Redesigning a minibinder against a MoaD/ThiS family protein

The binder covers a patch of beta strands and adjoining loops on a MoaD/ThiS family protein from a Gammaproteobacteria bacterium, reaching toward the C-terminal tail. The patch mixes hydrophobic and charged side chains, and the 87-residue binder meets it with its second and third helices. All structures and binding outcomes here are computed predictions, not measurements.

Target: MQVAVTGLLCTAVNGAASINIEADTIRELLRKLVERYPKFEPLLDAGVAVVINGEIFRDNWSEPIPAGAEVVLMPRIQGG

Starting binder: PSELVRRFERELEEAVREARRIGDREEGYRAVLRTAERIKDRIREAHEESEDPRERRLLARLQDRALDIYARHHRKLWEYRQRLAAQ

Here is the predicted structure of the unmutated complex.
Amino acid sequence: MQVAVTGLLCTAVNGAASINIEADTIRELLRKLVERYPKFEPLLDAGVAVVINGEIFRDNWSEPIPAGAEVVLMPRIQGG
Amino acid sequence: PSELVRRFERELEEAVREARRIGDREEGYRAVLRTAERIKDRIREAHEESEDPRERRLLARLQDRALDIYARHHRKLWEYRQRLAAQ
Repeated sequence: MQVAVTGLLCTAVNGAASINIEADTIRELLRKLVERYPKFEPLLDAGVAVVINGEIFRDNWSEPIPAGAEVVLMPRIQGG
Repeated sequence: PSELVRRFERELEEAVREARRIGDREEGYRAVLRTAERIKDRIREAHEESEDPRERRLLARLQDRALDIYARHHRKLWEYRQRLAAQ
């Protein structure tokens, strides 16, 4: 599955606009991202939002990812 | 509220209005996605530079609005492409 990475998050993947990764839930996706790209860990701790087929998720990491989904990761300011 | 927060608000609102003027369903959605993505990054940069706690809270809330606008128009684009694939 192609995952688009936006803004500050691109620095963790050496400037790539998207990456190919397989995951069944948001939690699995984020875990695999950190395993592949360790620089993601502090960026995820700072805050992210995950958009799946136009639905935004800010905290429900057990959410399933449908097959063929369009996924976008965006940095998010926490504490607001 | 700072003039900076109002400026970002105006830019975001103008992008949505321009998409409606374009009238092209796909082109308009893509224009909002590009603008919301750019504005959310500018808001984050301003938030990092601000020393005023009130301004920082307003910037954080405005960024959340930009993320919601992004998601809504991403959904509209996704639905449009699904309809095309079904025909």

Each mutant is made from, and compared with, the best design so far, which I call the incumbent.

The first mutant is R75F, in helix 3, where the arginine hydrogen bonds to the backbone of target N53 and rests against G54. It is predicted to perform on a par with the incumbent and is not kept. The ring touches target N53, G54 and E70, and binder H74 gains a hydrogen bond to E70, perhaps offsetting the lost bond and some lost packing elsewhere.

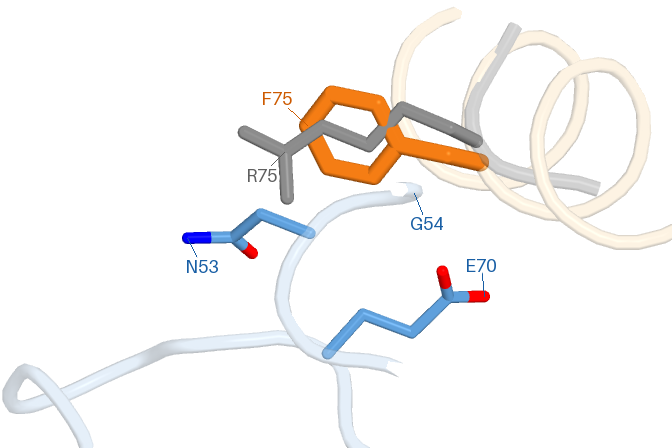
R75F beside target N53, G54 and E70, with the old binder laid onto the new pose, the old side chain gray, the new one orange and target residues blue. In every panel, a dashed line is a polar contact in that particular model; a bond that most other predictions lack is treated as absent in the text.

L67W replaces a helix 3 leucine lying against target M74 and R76. Predicted recognition of the target is far poorer than the incumbent's. No reliable complex emerges, and my guess is that tryptophan is too bulky for this central spot.

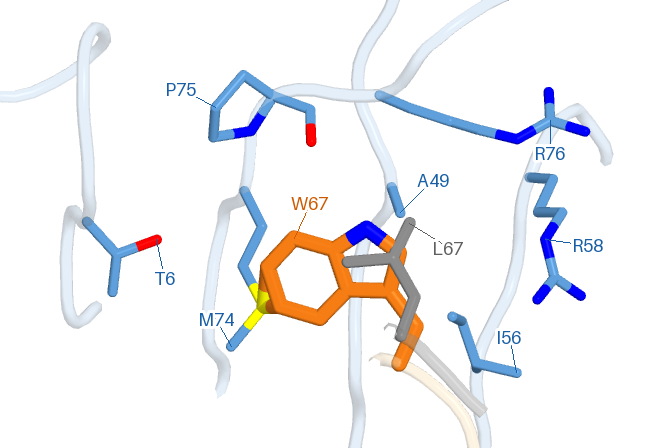
L67W with nearby target residues, including I56, M74 and R76.

Q63M changes a helix 3 glutamine that touches target R76 and I77 and hydrogen bonds to the I77 backbone. In the model, this greatly weakens the association. Methionine touches both residues but cannot make that bond, which suggests that the amide matters more than simply filling the space.

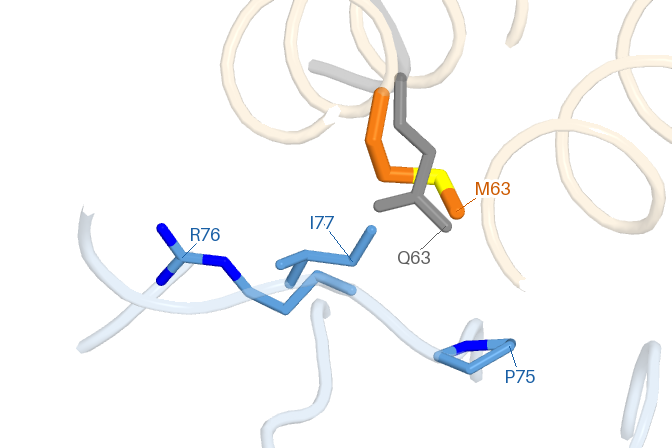
Q63M with target P75, R76 and I77.

Next come L67I and Y70F together in helix 3. The leucine contacts target M74 and R76, and the tyrosine V72 and M74. The mutant likely ranks below the incumbent. Both replacements keep those partners and isoleucine adds target I56, but binder D64 loses a backbone hydrogen bond with target R58. That loss may be the cost, though this pair cannot say which change is responsible.

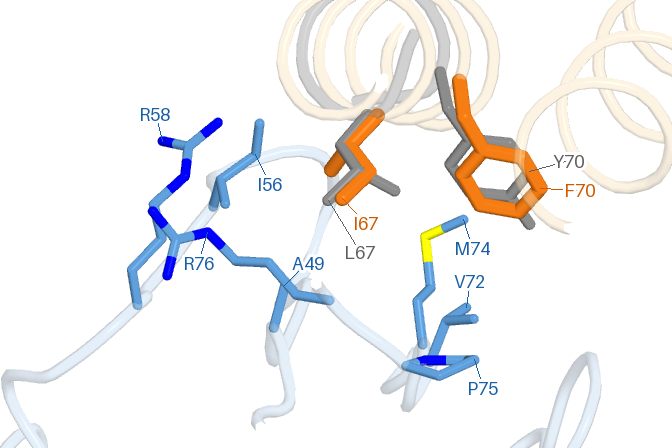
L67I and Y70F with target residues including I56, R58, V72, M74 and R76.

D68S with R75I alters two polar contacts of helix 3: the aspartate's salt bridge to target R58 and the arginine's bond to the N53 backbone. This form is predicted to perform far worse than the incumbent. Serine only grazes target I56 and R58, binder D64 loses its backbone bond with R58, and isoleucine touches target N53, G54 and E70. Since position 75 tolerates phenylalanine, I suspect the missing salt bridge, but neither change is tested alone.

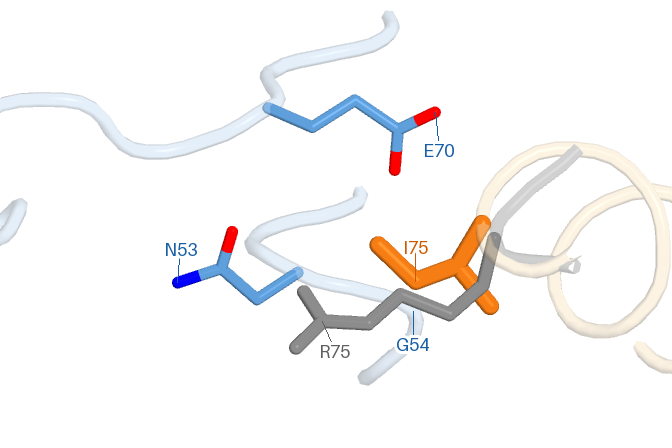
R75I with target N53, G54 and E70, the old binder laid onto the new pose.

R44M with A71W involves both helices. The helix 2 arginine lies against target L8 and P75, and the helix 3 alanine against V51 and I56. Modelled recognition is far poorer, with no dependable binding arrangement. Tryptophan in an alanine's space could well hold the helix off the strands, although the methionine may contribute.

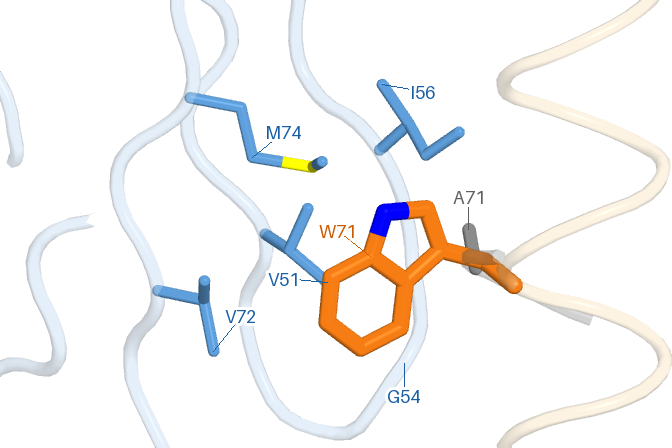
A71W with target V51, G54, I56, V72 and M74.

H47K with W78T changes opposite ends of the interface, where the helix 2 histidine touches target I77 and the helix 3 tryptophan covers N53 and E70. The predicted association is much weaker than the incumbent's. The placement is too uncertain to read contacts from. Threonine's short reach and poor fit to helices are possible causes, as is the added lysine charge.

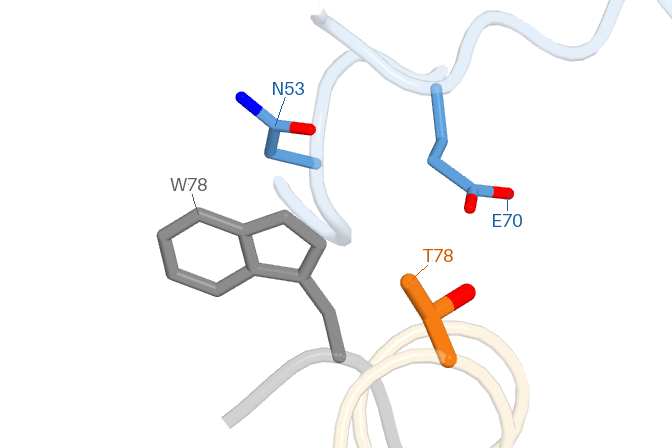
W78T with target N53 and E70.

L59M with L67I changes two helix 3 leucines, one just brushing target I77 and the other contacting M74 and R76. This mutant likely ranks far below the incumbent. Methionine remains marginal, while isoleucine again adds target I56 and binder D64 again loses its backbone bond with R58. The repetition suggests that a beta-branched residue at 67 shifts the helix unfavorably, though the contacts don't explain the larger drop.

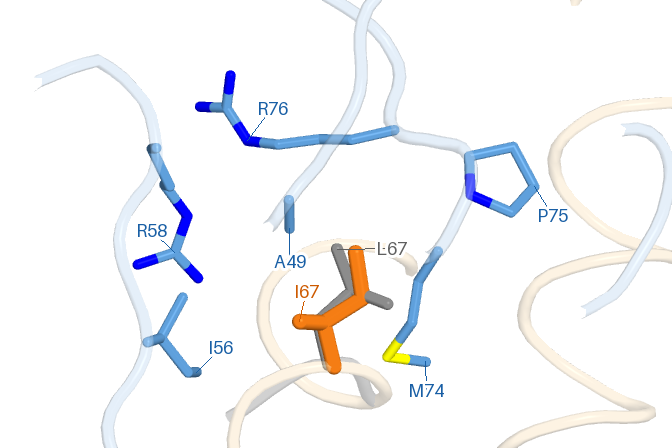
L67I with target residues including I56, R58, M74 and R76.

E37H replaces a helix 2 glutamate touching target T6. It is predicted to perform worse than the incumbent. Histidine touches the same threonine, so the contacts offer no explanation.

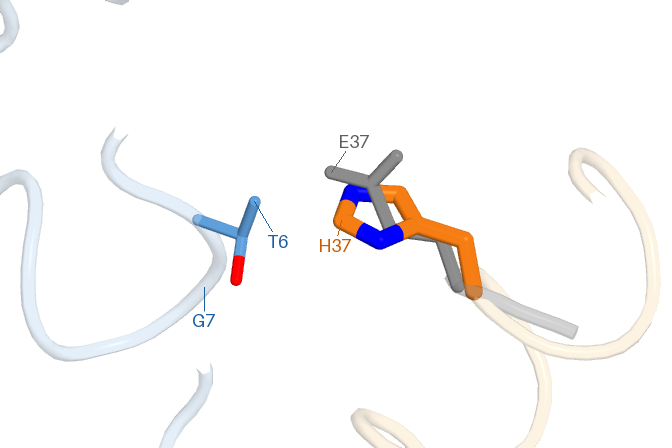
E37H with target T6 and G7.

R44L replaces the helix 2 arginine against target L8 and P75. Predicted recognition improves, and this becomes the incumbent. Leucine keeps both partners and adds target I77, while binder Q63 gains a hydrogen bond to the P75 backbone. Taking a long, charged side chain out of a hydrophobic corner probably lets the target's tail settle against the binder.

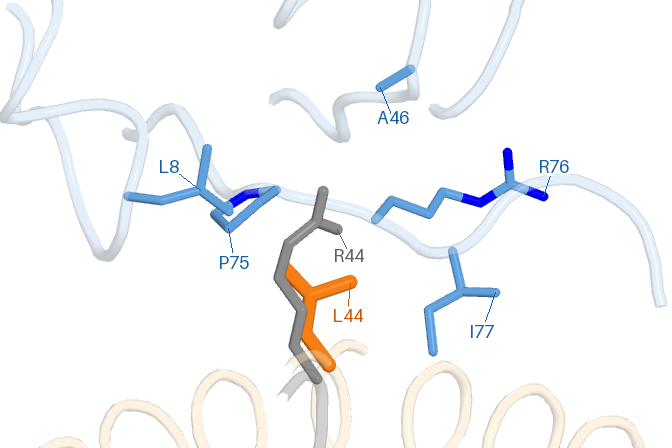
R44L with target residues including L8, P75 and I77.

On that background, R75N replaces the arginine beside target N53 and G54. It weakens the modelled association. Asparagine stays against both and hydrogen bonds to target E70, but binder Q63 loses its new bond to P75 and Y70 loses touch with target V72. The local gain may come at the expense of the fit farther along the helix.

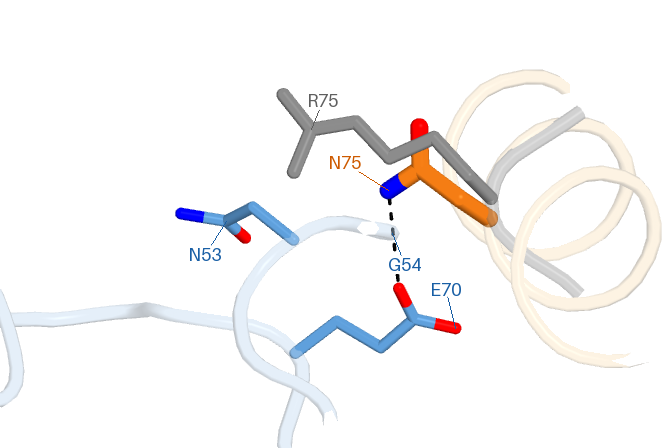
R75N with target N53, G54 and E70, the old binder laid onto the new pose.

L44S with H47I changes two helix 2 residues touching target I77, the leucine also reaching L8 and P75. The mutant likely ranks alongside the incumbent, which stays. Both new residues contact I77, serine gives up L8 and P75, and binder K40 switches its hydrogen bond from target T6 to the P75 backbone. Either these rearrangements compensate, or much of the benefit at 44 comes from removing arginine.

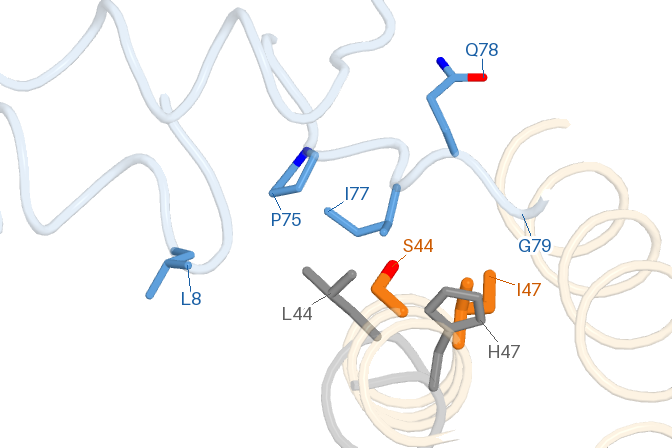
L44S and H47I with target residues including L8, P75 and I77.

E48N with W78R changes a helix 2 glutamate with no lasting target contact and the tryptophan over target N53 and E70. This form is predicted to outperform the incumbent, and both changes carry forward. The asparagine has no regular partner either. The arginine touches both target residues and hydrogen bonds to N53, although binder H74 and R75 lose their N53 contacts. A long cation suits this polar, acidic edge and is the likelier contributor, but the pair is not separated.

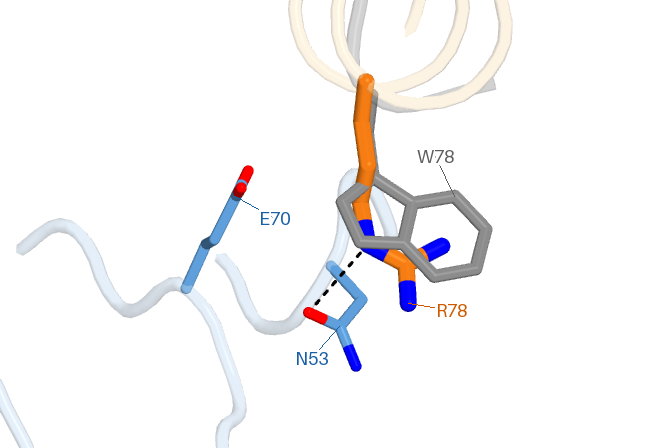
W78R with target N53 and E70.

E37A trims the glutamate that touches target T6. Predicted recognition is about equal to the incumbent's, so it is not kept. Alanine makes no consistent contact, implying that the glutamate adds little.

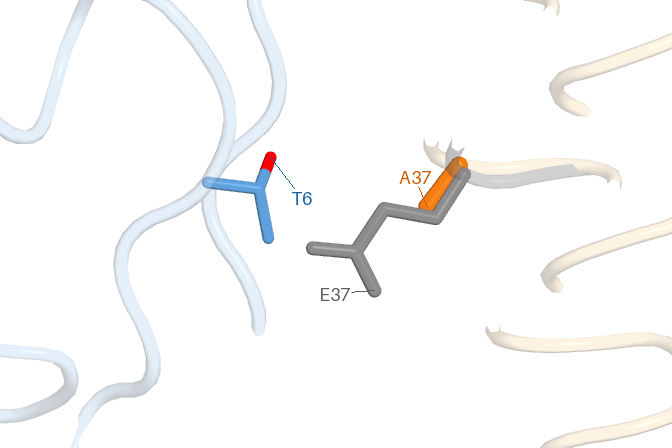
E37A with target T6.

H47Y with Y70F swaps the rings contacting target I77 and target V72 and M74, respectively. The modelled association is essentially unaltered, and the incumbent stays. Each new ring keeps its partners. The hydroxyl at 70 looks dispensable, which points further toward L67I as the problem in the earlier pairing.

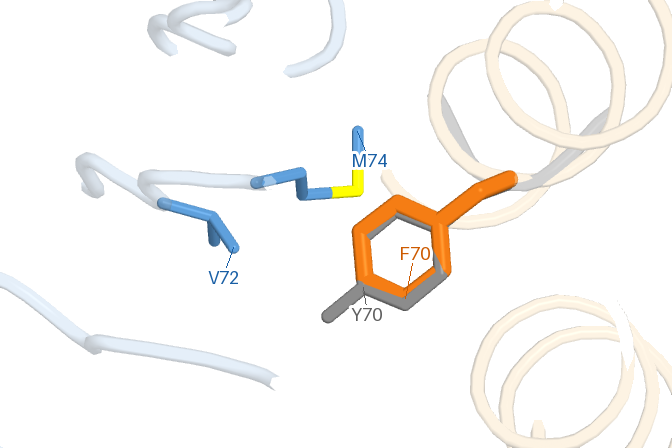
Y70F with target V72 and M74.

E37A with K40A shortens two helix 2 residues that contact target T6, the lysine through a hydrogen bond while also touching M74. The mutant likely ranks above the incumbent and replaces it. Neither alanine makes much contact and binder L44 leaves target P75, but binder R78 gains a salt bridge to target E70 and D64 adds packing against R58. Since E37A alone is neutral, K40A seems to make the difference, by itself or in combination, perhaps by letting helix 3 seat better.

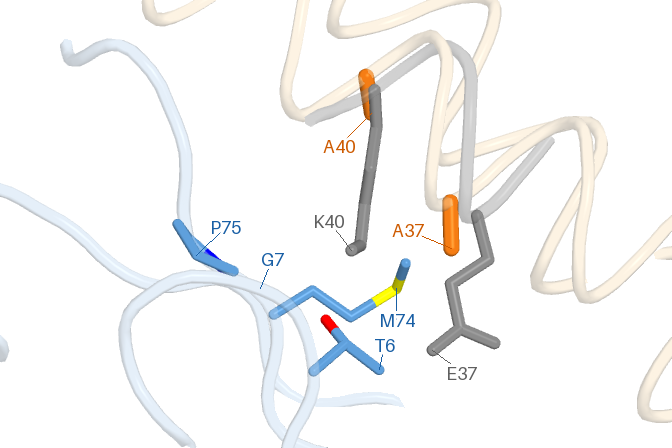
K40A and E37A with target T6, G7, M74 and P75.

That mutant is the overall best, carrying E37A, K40A, R44L, E48N and W78R. Its interface is confidently modelled, and it is predicted to bind far better than the starting design.

Final binder: PSELVRRFERELEEAVREARRIGDREEGYRAVLRTAARIADRILEAHNESEDPRERRLLARLQDRALDIYARHHRKLREYRQRLAAQ

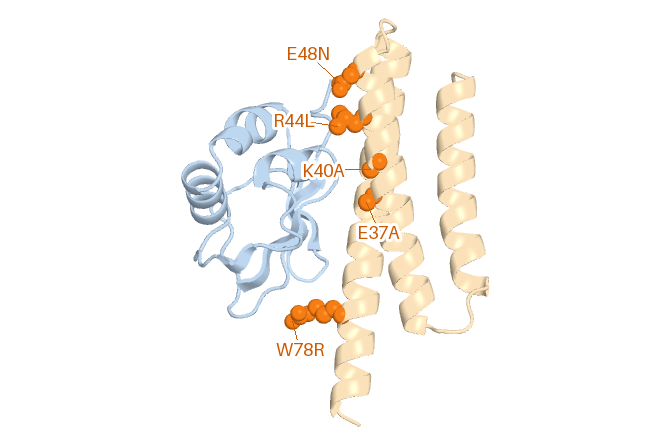
The whole final complex, with the target pale blue, the binder pale orange and side chains that differ from the start as orange spheres.

The predictions favor a binder whose third helix carries the interface. In the middle, that means leucine at 67 against target M74 and R76, a small residue at 71 over V51 and I56, and an aromatic ring at 70 over V72 and M74. Around this core, they favor glutamine at 63 bonding to the target's tail backbone, acids at 64 and 68 facing target R58 (with 64 also reaching R76), and probably arginine at 78 for target N53 and E70. Position 75 accepts arginine or phenylalanine.

On helix 2, they favor uncharged residues at 44 and 47 beside target I77, with alanines at 37 and 40. The changes to avoid are tryptophan or isoleucine at 67, methionine at 63, asparagine at 75 and histidine at 37. Bulk at 71, loss of the acid at 68, methionine at 59, lysine at 47 and threonine at 78 are also suspect, though each appears only alongside another change.